A histidine stood amid the leucines of one helix in the target, a CBS domain-containing protein from a Poribacteria bacterium, offering a ring that could both take part in packing and form hydrogen bonds.

The target's sequence was: MDARTLSLPISTLDYKQPATVPVGSPVSIVIDMMQDGRHGCVLVVDEDEQLVGIITERDLLQHVSGQRAAPTEFKVEQVMTPDPEALRASDPIAFALNLMHLGHFRHVPLCVWDDQEEAYPIGIISTRDILEHIAIFIEHQD

The starting design was a helical minibinder of 65 residues: MSEEIEKILEEYPDDNSDAIHEVLKLILSRMSEEKAVKTAREFVEFAKKNGLSEAFVEFLEKLLQ

Backbone model:
């Protein structure tokens, strides 16, 4: 057995379609999406559908706990992490683990970039997705 | 294993690095000691070859301790 699981492209996983909302959306829509769709995070996109932010359940808990205003009074850009680090589906799995370790987050957006270096989300991958894949791959090696 | 991974991730909701470390240890514990050491070394070498952060390399090196 070798360590080629970390060199496998992220595309070998069944990564999920991203849950997205446009800039200007109320935070209440994001809360509904997380509750109804079991999404651990939601990506924020601009009017051209370019990636501009990420919101996690942790971000929402921190804002709700520390604020006096109702969640419906916030817009997504007030809560989101702007310009999140993102990867291509062709990048090795190890690149996602590296980012997750350095940034202490559990989700990495997957994007394609155009000629002007604008990022368009095509997926989302979680720590759970990666670790389960590694476990399955190793268990099925001779 | 999937169930055990989920439990570990739930036990470390705010510390993703500790969760990753514990799960990788769990995965490696399912193979022989010789295979586990070889696998962990290959993880470290891949990270070094690809210029991943020194912090991540040190994180992976903990699997050898």
């Amino acid at each position: 057995m070798d360590a080629r699981t970390l060199s496998l492209p992220i595309s070998t996983l069944d990564y999920k379609q991203p849950a997205t909302v446009p800039v200007g959306s109320p935070v209440s829509i994001v809360i509904d999406m997380m509750q109804d769709g079991r999404h651990g995070c939601v990506l924020v996109v601009d009017e051209d559908e370019q990636l501009v932010g990420i919101i996690t359940e942790r971000d929402l808990l921190q804002h709700v706990s520390g604020q006096r205003a109702a969640p419906t009074e916030f817009k997504v850009e007030q809560v989101m992490t702007p310009d999140p680090e993102a990867l291509r589906a062709s990048d090795p799995i190890a690149f996602a683990l590296n980012l997750m370790h350095l940034g202490h987050f559990r989700h990495v957006p997957l994007c394609v970039w155009d000629d002007q270096e604008e990022a368009y989300p095509i997926g989302i991958i979680s720590t759970r997705d990666i670790l389960e894949h590694i476990a399955i791959f190793i268990e099925h090696q001779d | 294993m999937s169930e055990e991974i989920e439990k570990i991730l739930e036990e470390y909701p705010d510390d993703n690095s500790d969760a990753i470390h514990e799960v990788l240890k769990l995965i490696l514990s399912r193979m022989s000691e010789e295979k586990a050491v070889k696998t962990a070394r290959e993880f470290v070498e891949f990270a070094k070859k690809n210029g991943l952060s020194e912090a991540f390399v040190e994180f992976l090196e903990k699997l050898l301790q």

All structures and effects on binding were computed, coming from a structure prediction model's assessment of the interface and not from measurement.

That histidine, target H101, met binder S17, A55, F56 and F59. The binder's first two helices lay along the target helix bearing R128, L131 and I138, while its third reached target L6 and A94. Each variant was built on the best design so far, the incumbent, and compared with it.

The first variant combined S2W, S17H and F46S, and the modelled interaction became far weaker. No reliable pose emerged, so only the old contacts offered clues. The serines had hydrogen-bonded to target E132 and H101, and F46 had rested against target L6, S7 and A94. Disturbing any of these could have contributed.

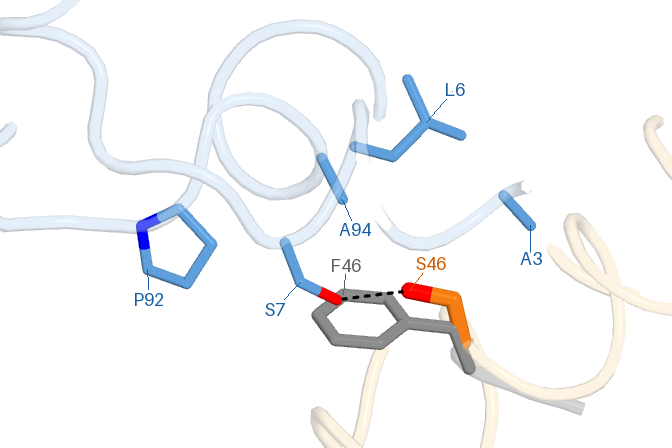
F46S is shown with the old side chain in gray, the new one in orange, and target residues including L6, S7 and A94 in blue. Only one of the repeated predictions is pictured each time, with dashes for its possible hydrogen bonds; the discussion ignores those that don't recur across predictions.

F43W, in the third helix, was superior by the score. The tryptophan kept the contact with target L6 and added a hydrogen bond to target T5, which a phenylalanine side chain cannot donate. Binder N50 also reached target F95, although binder F46 left target L6. The larger, partly polar ring probably suited this target loop, and the variant became the incumbent.

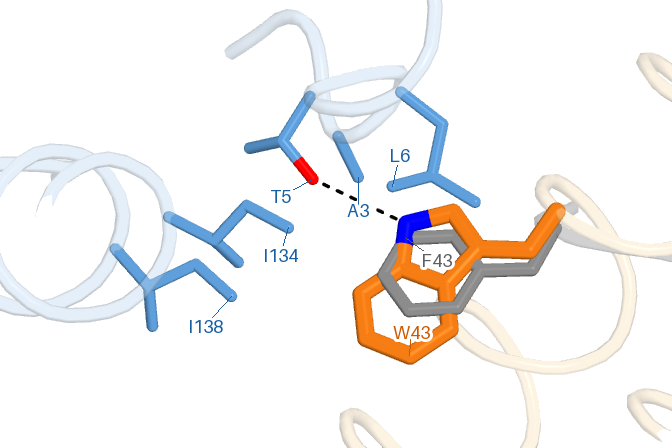
F43W is shown beside target T5, L6 and I134.

With I20F, F46Y and F56T together, the predicted interaction weakened greatly. F20 added target M100 to its neighbours, while Y46 lost target P92. In the fourth helix, T56 traded an aromatic ring's packing against target L97, N98 and H101 for a hydrogen bond to N98. That lost cover was a plausible cause, though it was not tested separately.

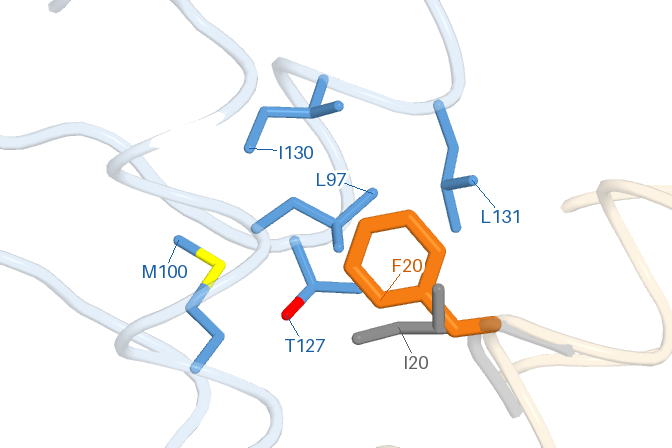
I20F appears among target L97, M100, T127 and L131.

A variant carrying I20F, E42M and L52S was far inferior by the score and could not be placed on the target with confidence. In the incumbent, I20 had fitted against target L97, T127 and L131, E42 against A3, and L52 against A94, F95 and N98. Crowding at position 20 or lost hydrophobic surface at 52 might have been responsible.

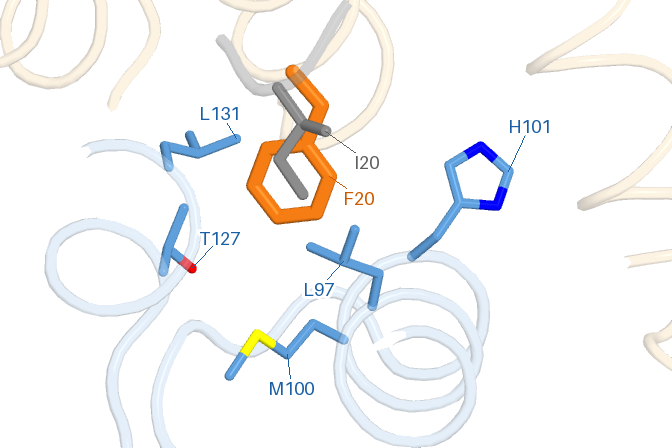
I20F is drawn with target L97, H101 and L131 nearby.

S17A alone made the modelled interaction weaker. Without its hydroxyl, this second-helix residue lost the hydrogen bond to target H101 and only grazed the ring, and binder I20 came away from target L97. The bond therefore seemed useful in this version of the binder.

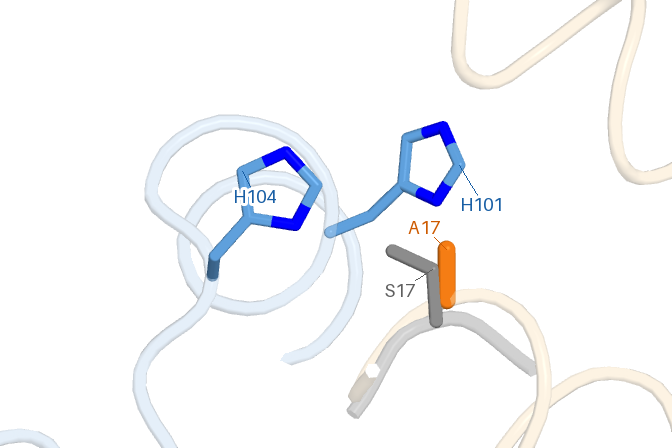
S17A is shown near target H101 and H104.

E42L left the predicted interaction essentially unchanged. Leucine leaned on target A3 as the glutamate had, suggesting that this third-helix contact needed no charge. A distant salt bridge from binder E6 to target R128 disappeared without evident net cost. The mutation was not kept.

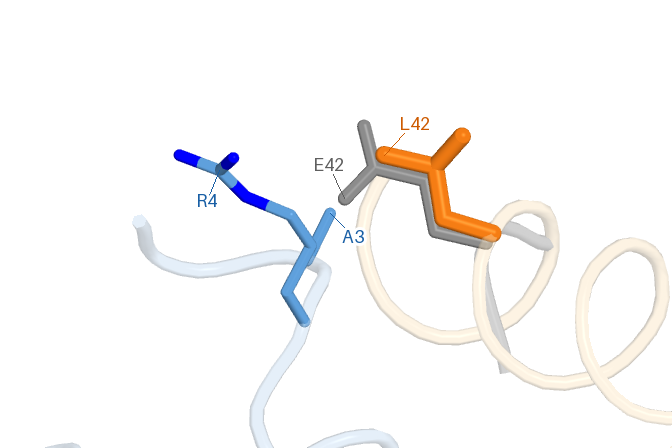
E42L appears next to target A3 and R4.

The modelled interaction grew stronger with F59T, in the fourth helix. Phenylalanine had simply lain against target H101, whereas threonine both touched it and hydrogen-bonded to it. Binder N16 gained contacts with target H104, while binder S17 gave up its own bond to H101 and binder I27 left target I138. A small polar partner apparently suited the histidine here, and F59T joined F43W in the incumbent.

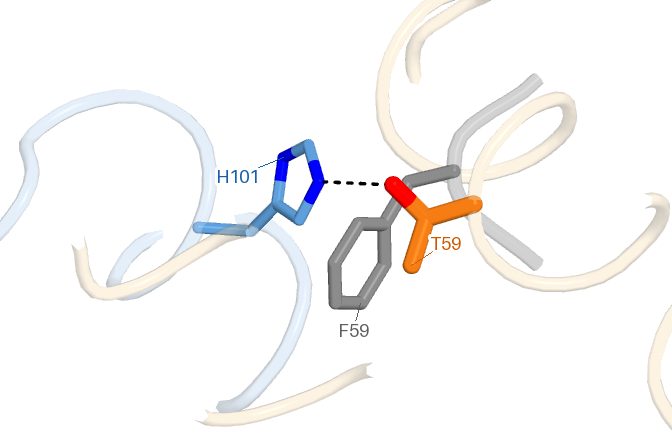
F59T is shown with target H101.

P13F, in the loop after the first helix, scored level with the incumbent and was set aside. The ring settled against target R58, which proline had scarcely reached, but binder N16 lost hydrogen bonds to target H104 and T127. The gains and losses may have cancelled.

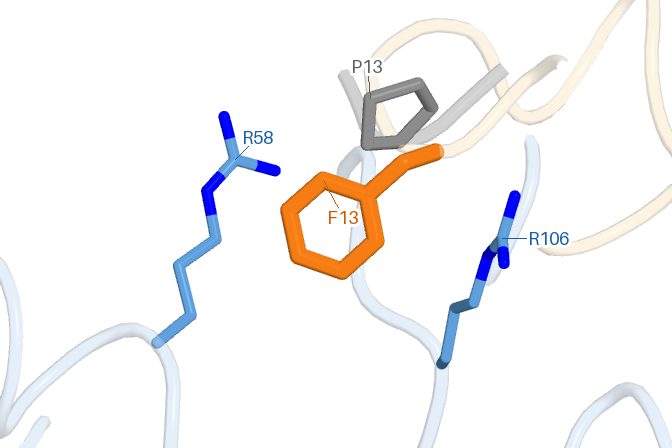
P13F is drawn beside target R58 and R106.

Combining S2N, A19D and A55T gave a much weaker modelled interaction. N2 lost the serine's hydrogen bonds to target R128 and E132, and D19 found no lasting partner. T55 bonded to target H101 and binder D14 formed a salt bridge with target R106, but binder N16 lost bonds to target H104, R106 and T127. The new polar contacts apparently did not make up for the old ones.

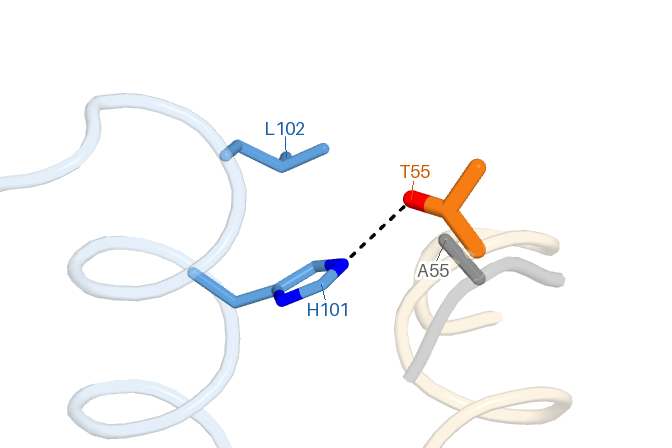
A55T appears alongside target H101 and L102.

S2N, L9I and L60A also proved far inferior by the score. N2 touched target E132 but lacked the serine's hydrogen bonds, and A60 no longer reached target L6. I9 reproduced leucine's contacts with target R106 and R128. The visible losses thus lay at positions 2 and 60, although a β-branched isoleucine could also have strained the first helix.

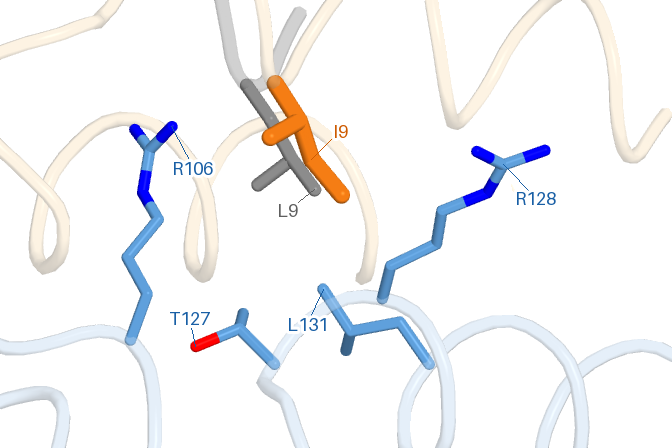
L9I is shown among target R106, R128 and L131.

S17A, M31I and N50Q together strengthened the modelled interaction, and all were carried forward. Each position kept its target partner: H101 for A17, I138 for I31 and F95 for Q50. Binder I27 also regained target I138, but the contacts did not reveal which mutation helped. S17A had been harmful earlier, when the serine bonded to H101. With T59 now supplying such a bond, the serine's hydroxyl had probably become dispensable.

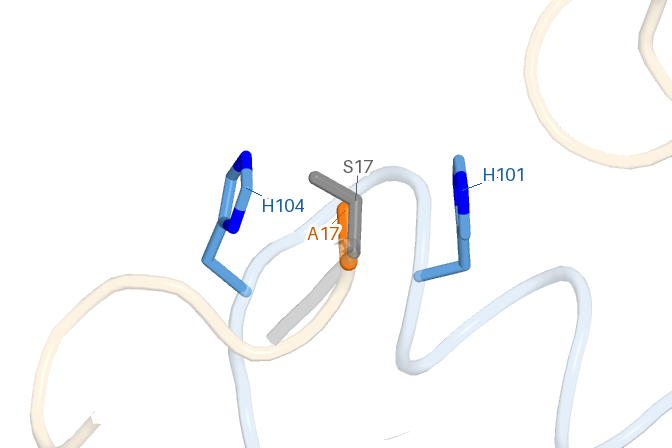
S17A is drawn next to target H101 and H104.

The predicted interaction fell sharply with D15M, W43F and L52F. M15 lost the aspartate's faint contact with target H104, and its binder neighbour N16 lost hydrogen bonds to target H104 and T127 while gaining one to M100. F43 kept target L6 but exchanged I134 for A3, and F52 retained leucine's partners. Undoing the earlier tryptophan gain probably accounted for part of the decline.

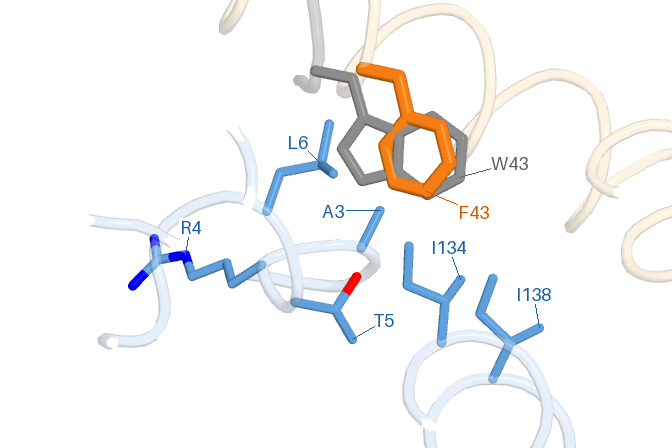
W43F appears with target A3, L6 and I134 around it.

A variant with F46Y, F56Q and T59F was far inferior by the score. Y46 exchanged target P92 for A3, Q56 held target N98 but lost L97 and H101, and F59 lacked threonine's hydrogen bond to H101. The two fourth-helix mutations each took something from the histidine, a likely but unproven source of the loss.

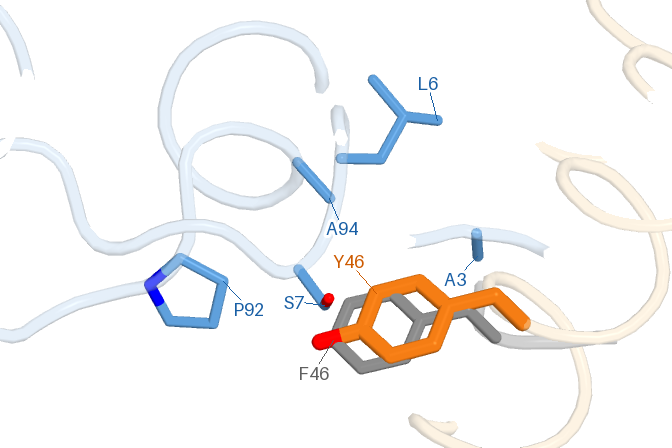
F46Y is shown near target A3, L6, P92 and A94.

On its own, F46Y made no appreciable difference to the score and was not retained. Tyrosine preserved the contacts with target L6, S7 and A94, though not P92. This tolerance pointed to the accompanying mutations in both earlier variants containing F46Y, each of which had replaced F56 with a polar residue.

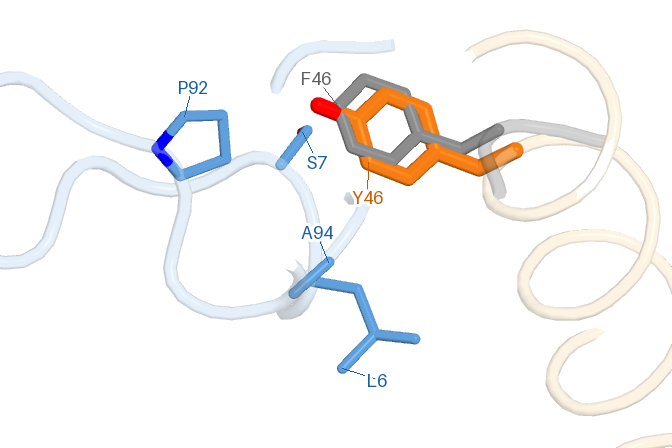
F46Y is drawn against target L6, S7, P92 and A94.

V23L, I27V and E45K left the modelled interaction about as strong as before, so the incumbent stood. In the second helix, L23 still met target L131, and V27 still met target I134, A135 and I138. Position 45 made no steady contact with either charge. This hydrophobic face seemed to accept modest changes in aliphatic size.

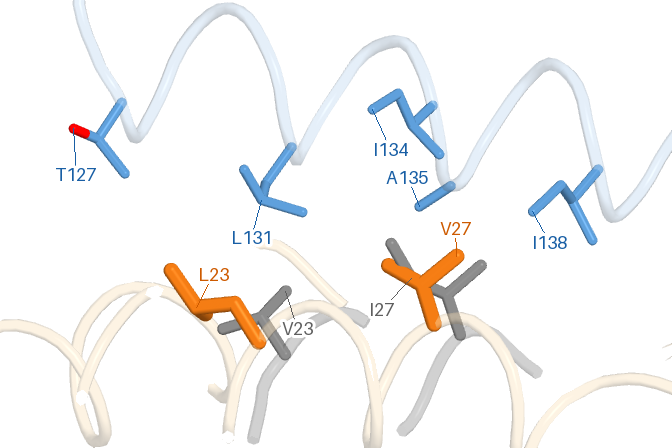
I27V and V23L appear along target L131, I134, A135 and I138.

The score hardly moved with E6L, which was not adopted. Leucine still lay against target R128 but could not form the glutamate's salt bridge, while binder P13 and N16 gained hydrogen bonds to target R58 and M100. The charge pair may have been worth little, as is common near solvent, or those bonds may have compensated.

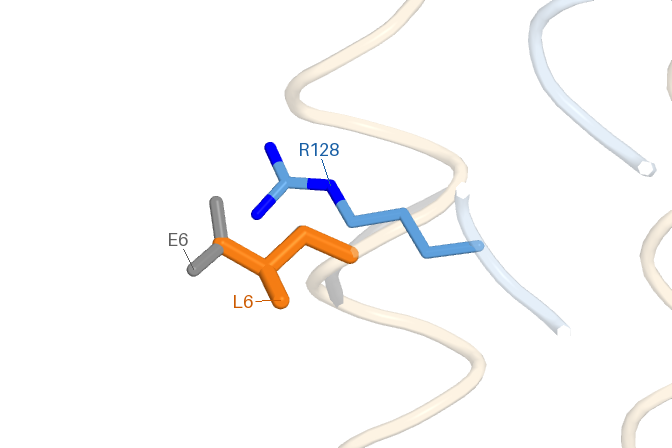
E6L is shown beside target R128.

Y12R was likewise neutral by the score and did not displace the incumbent. This loop position bonded to target R106 through its backbone, which arginine did as well, so the side chain probably mattered little. Binder N16 lost its bonds to target H104 and T127 but gained one to M100, and binder P13 bonded to target R58.

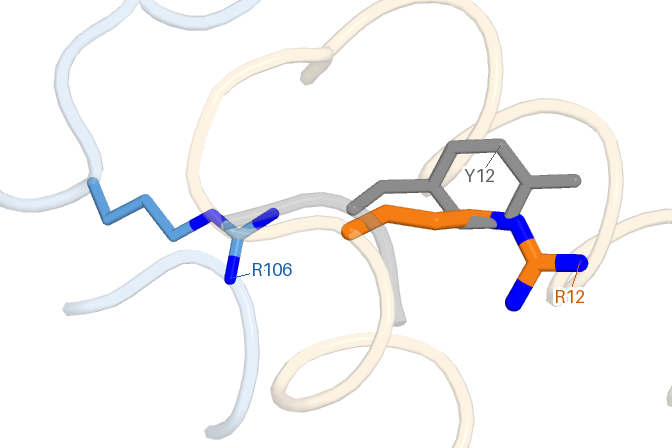
Y12R is drawn with target R106.

The best design overall carried S17A, M31I, F43W, N50Q and F59T. Its interface was confidently predicted, and its modelled interaction was far stronger than that of the starting design.

Its sequence was: MSEEIEKILEEYPDDNADAIHEVLKLILSRISEEKAVKTAREWVEFAKKQGLSEAFVETLEKLLQ

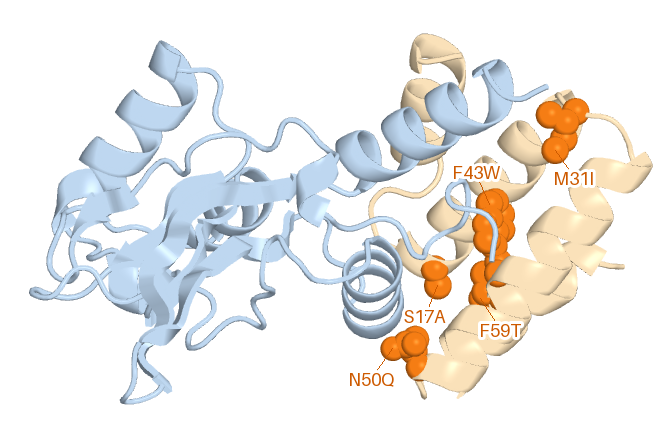
The final complex shows the target in pale blue and the binder in pale orange, with side chains that differ from the start as orange spheres.

The predictions favored a binder that surrounded target H101 with hydrophobic contacts and also gave it a hydrogen bond. Threonine at binder position 59 supplied the bond, after which alanine was acceptable at 17, while I20 and F56 covered the histidine and target L97. Near target L6, tryptophan was preferred to phenylalanine at binder position 43, and either phenylalanine or tyrosine served at 46. Aliphatic side chains at binder positions 23, 24, 27 and 31 matched the target surface from L131 to I138, and binder L52 covered target A94 and F95. Binder S2 and N16 provided polar links to target E132 and the region around R106, although some of the N16 bonds could be exchanged without penalty.

The changes to avoid, on the less certain evidence of combined mutations, were polar residues at binder positions 52 and 56, serine at 46, phenylalanine at 20, alanine at 60 and larger replacements for S2. The mutations tried at positions 6, 12, 13, 42 and 45 brought no predicted gain.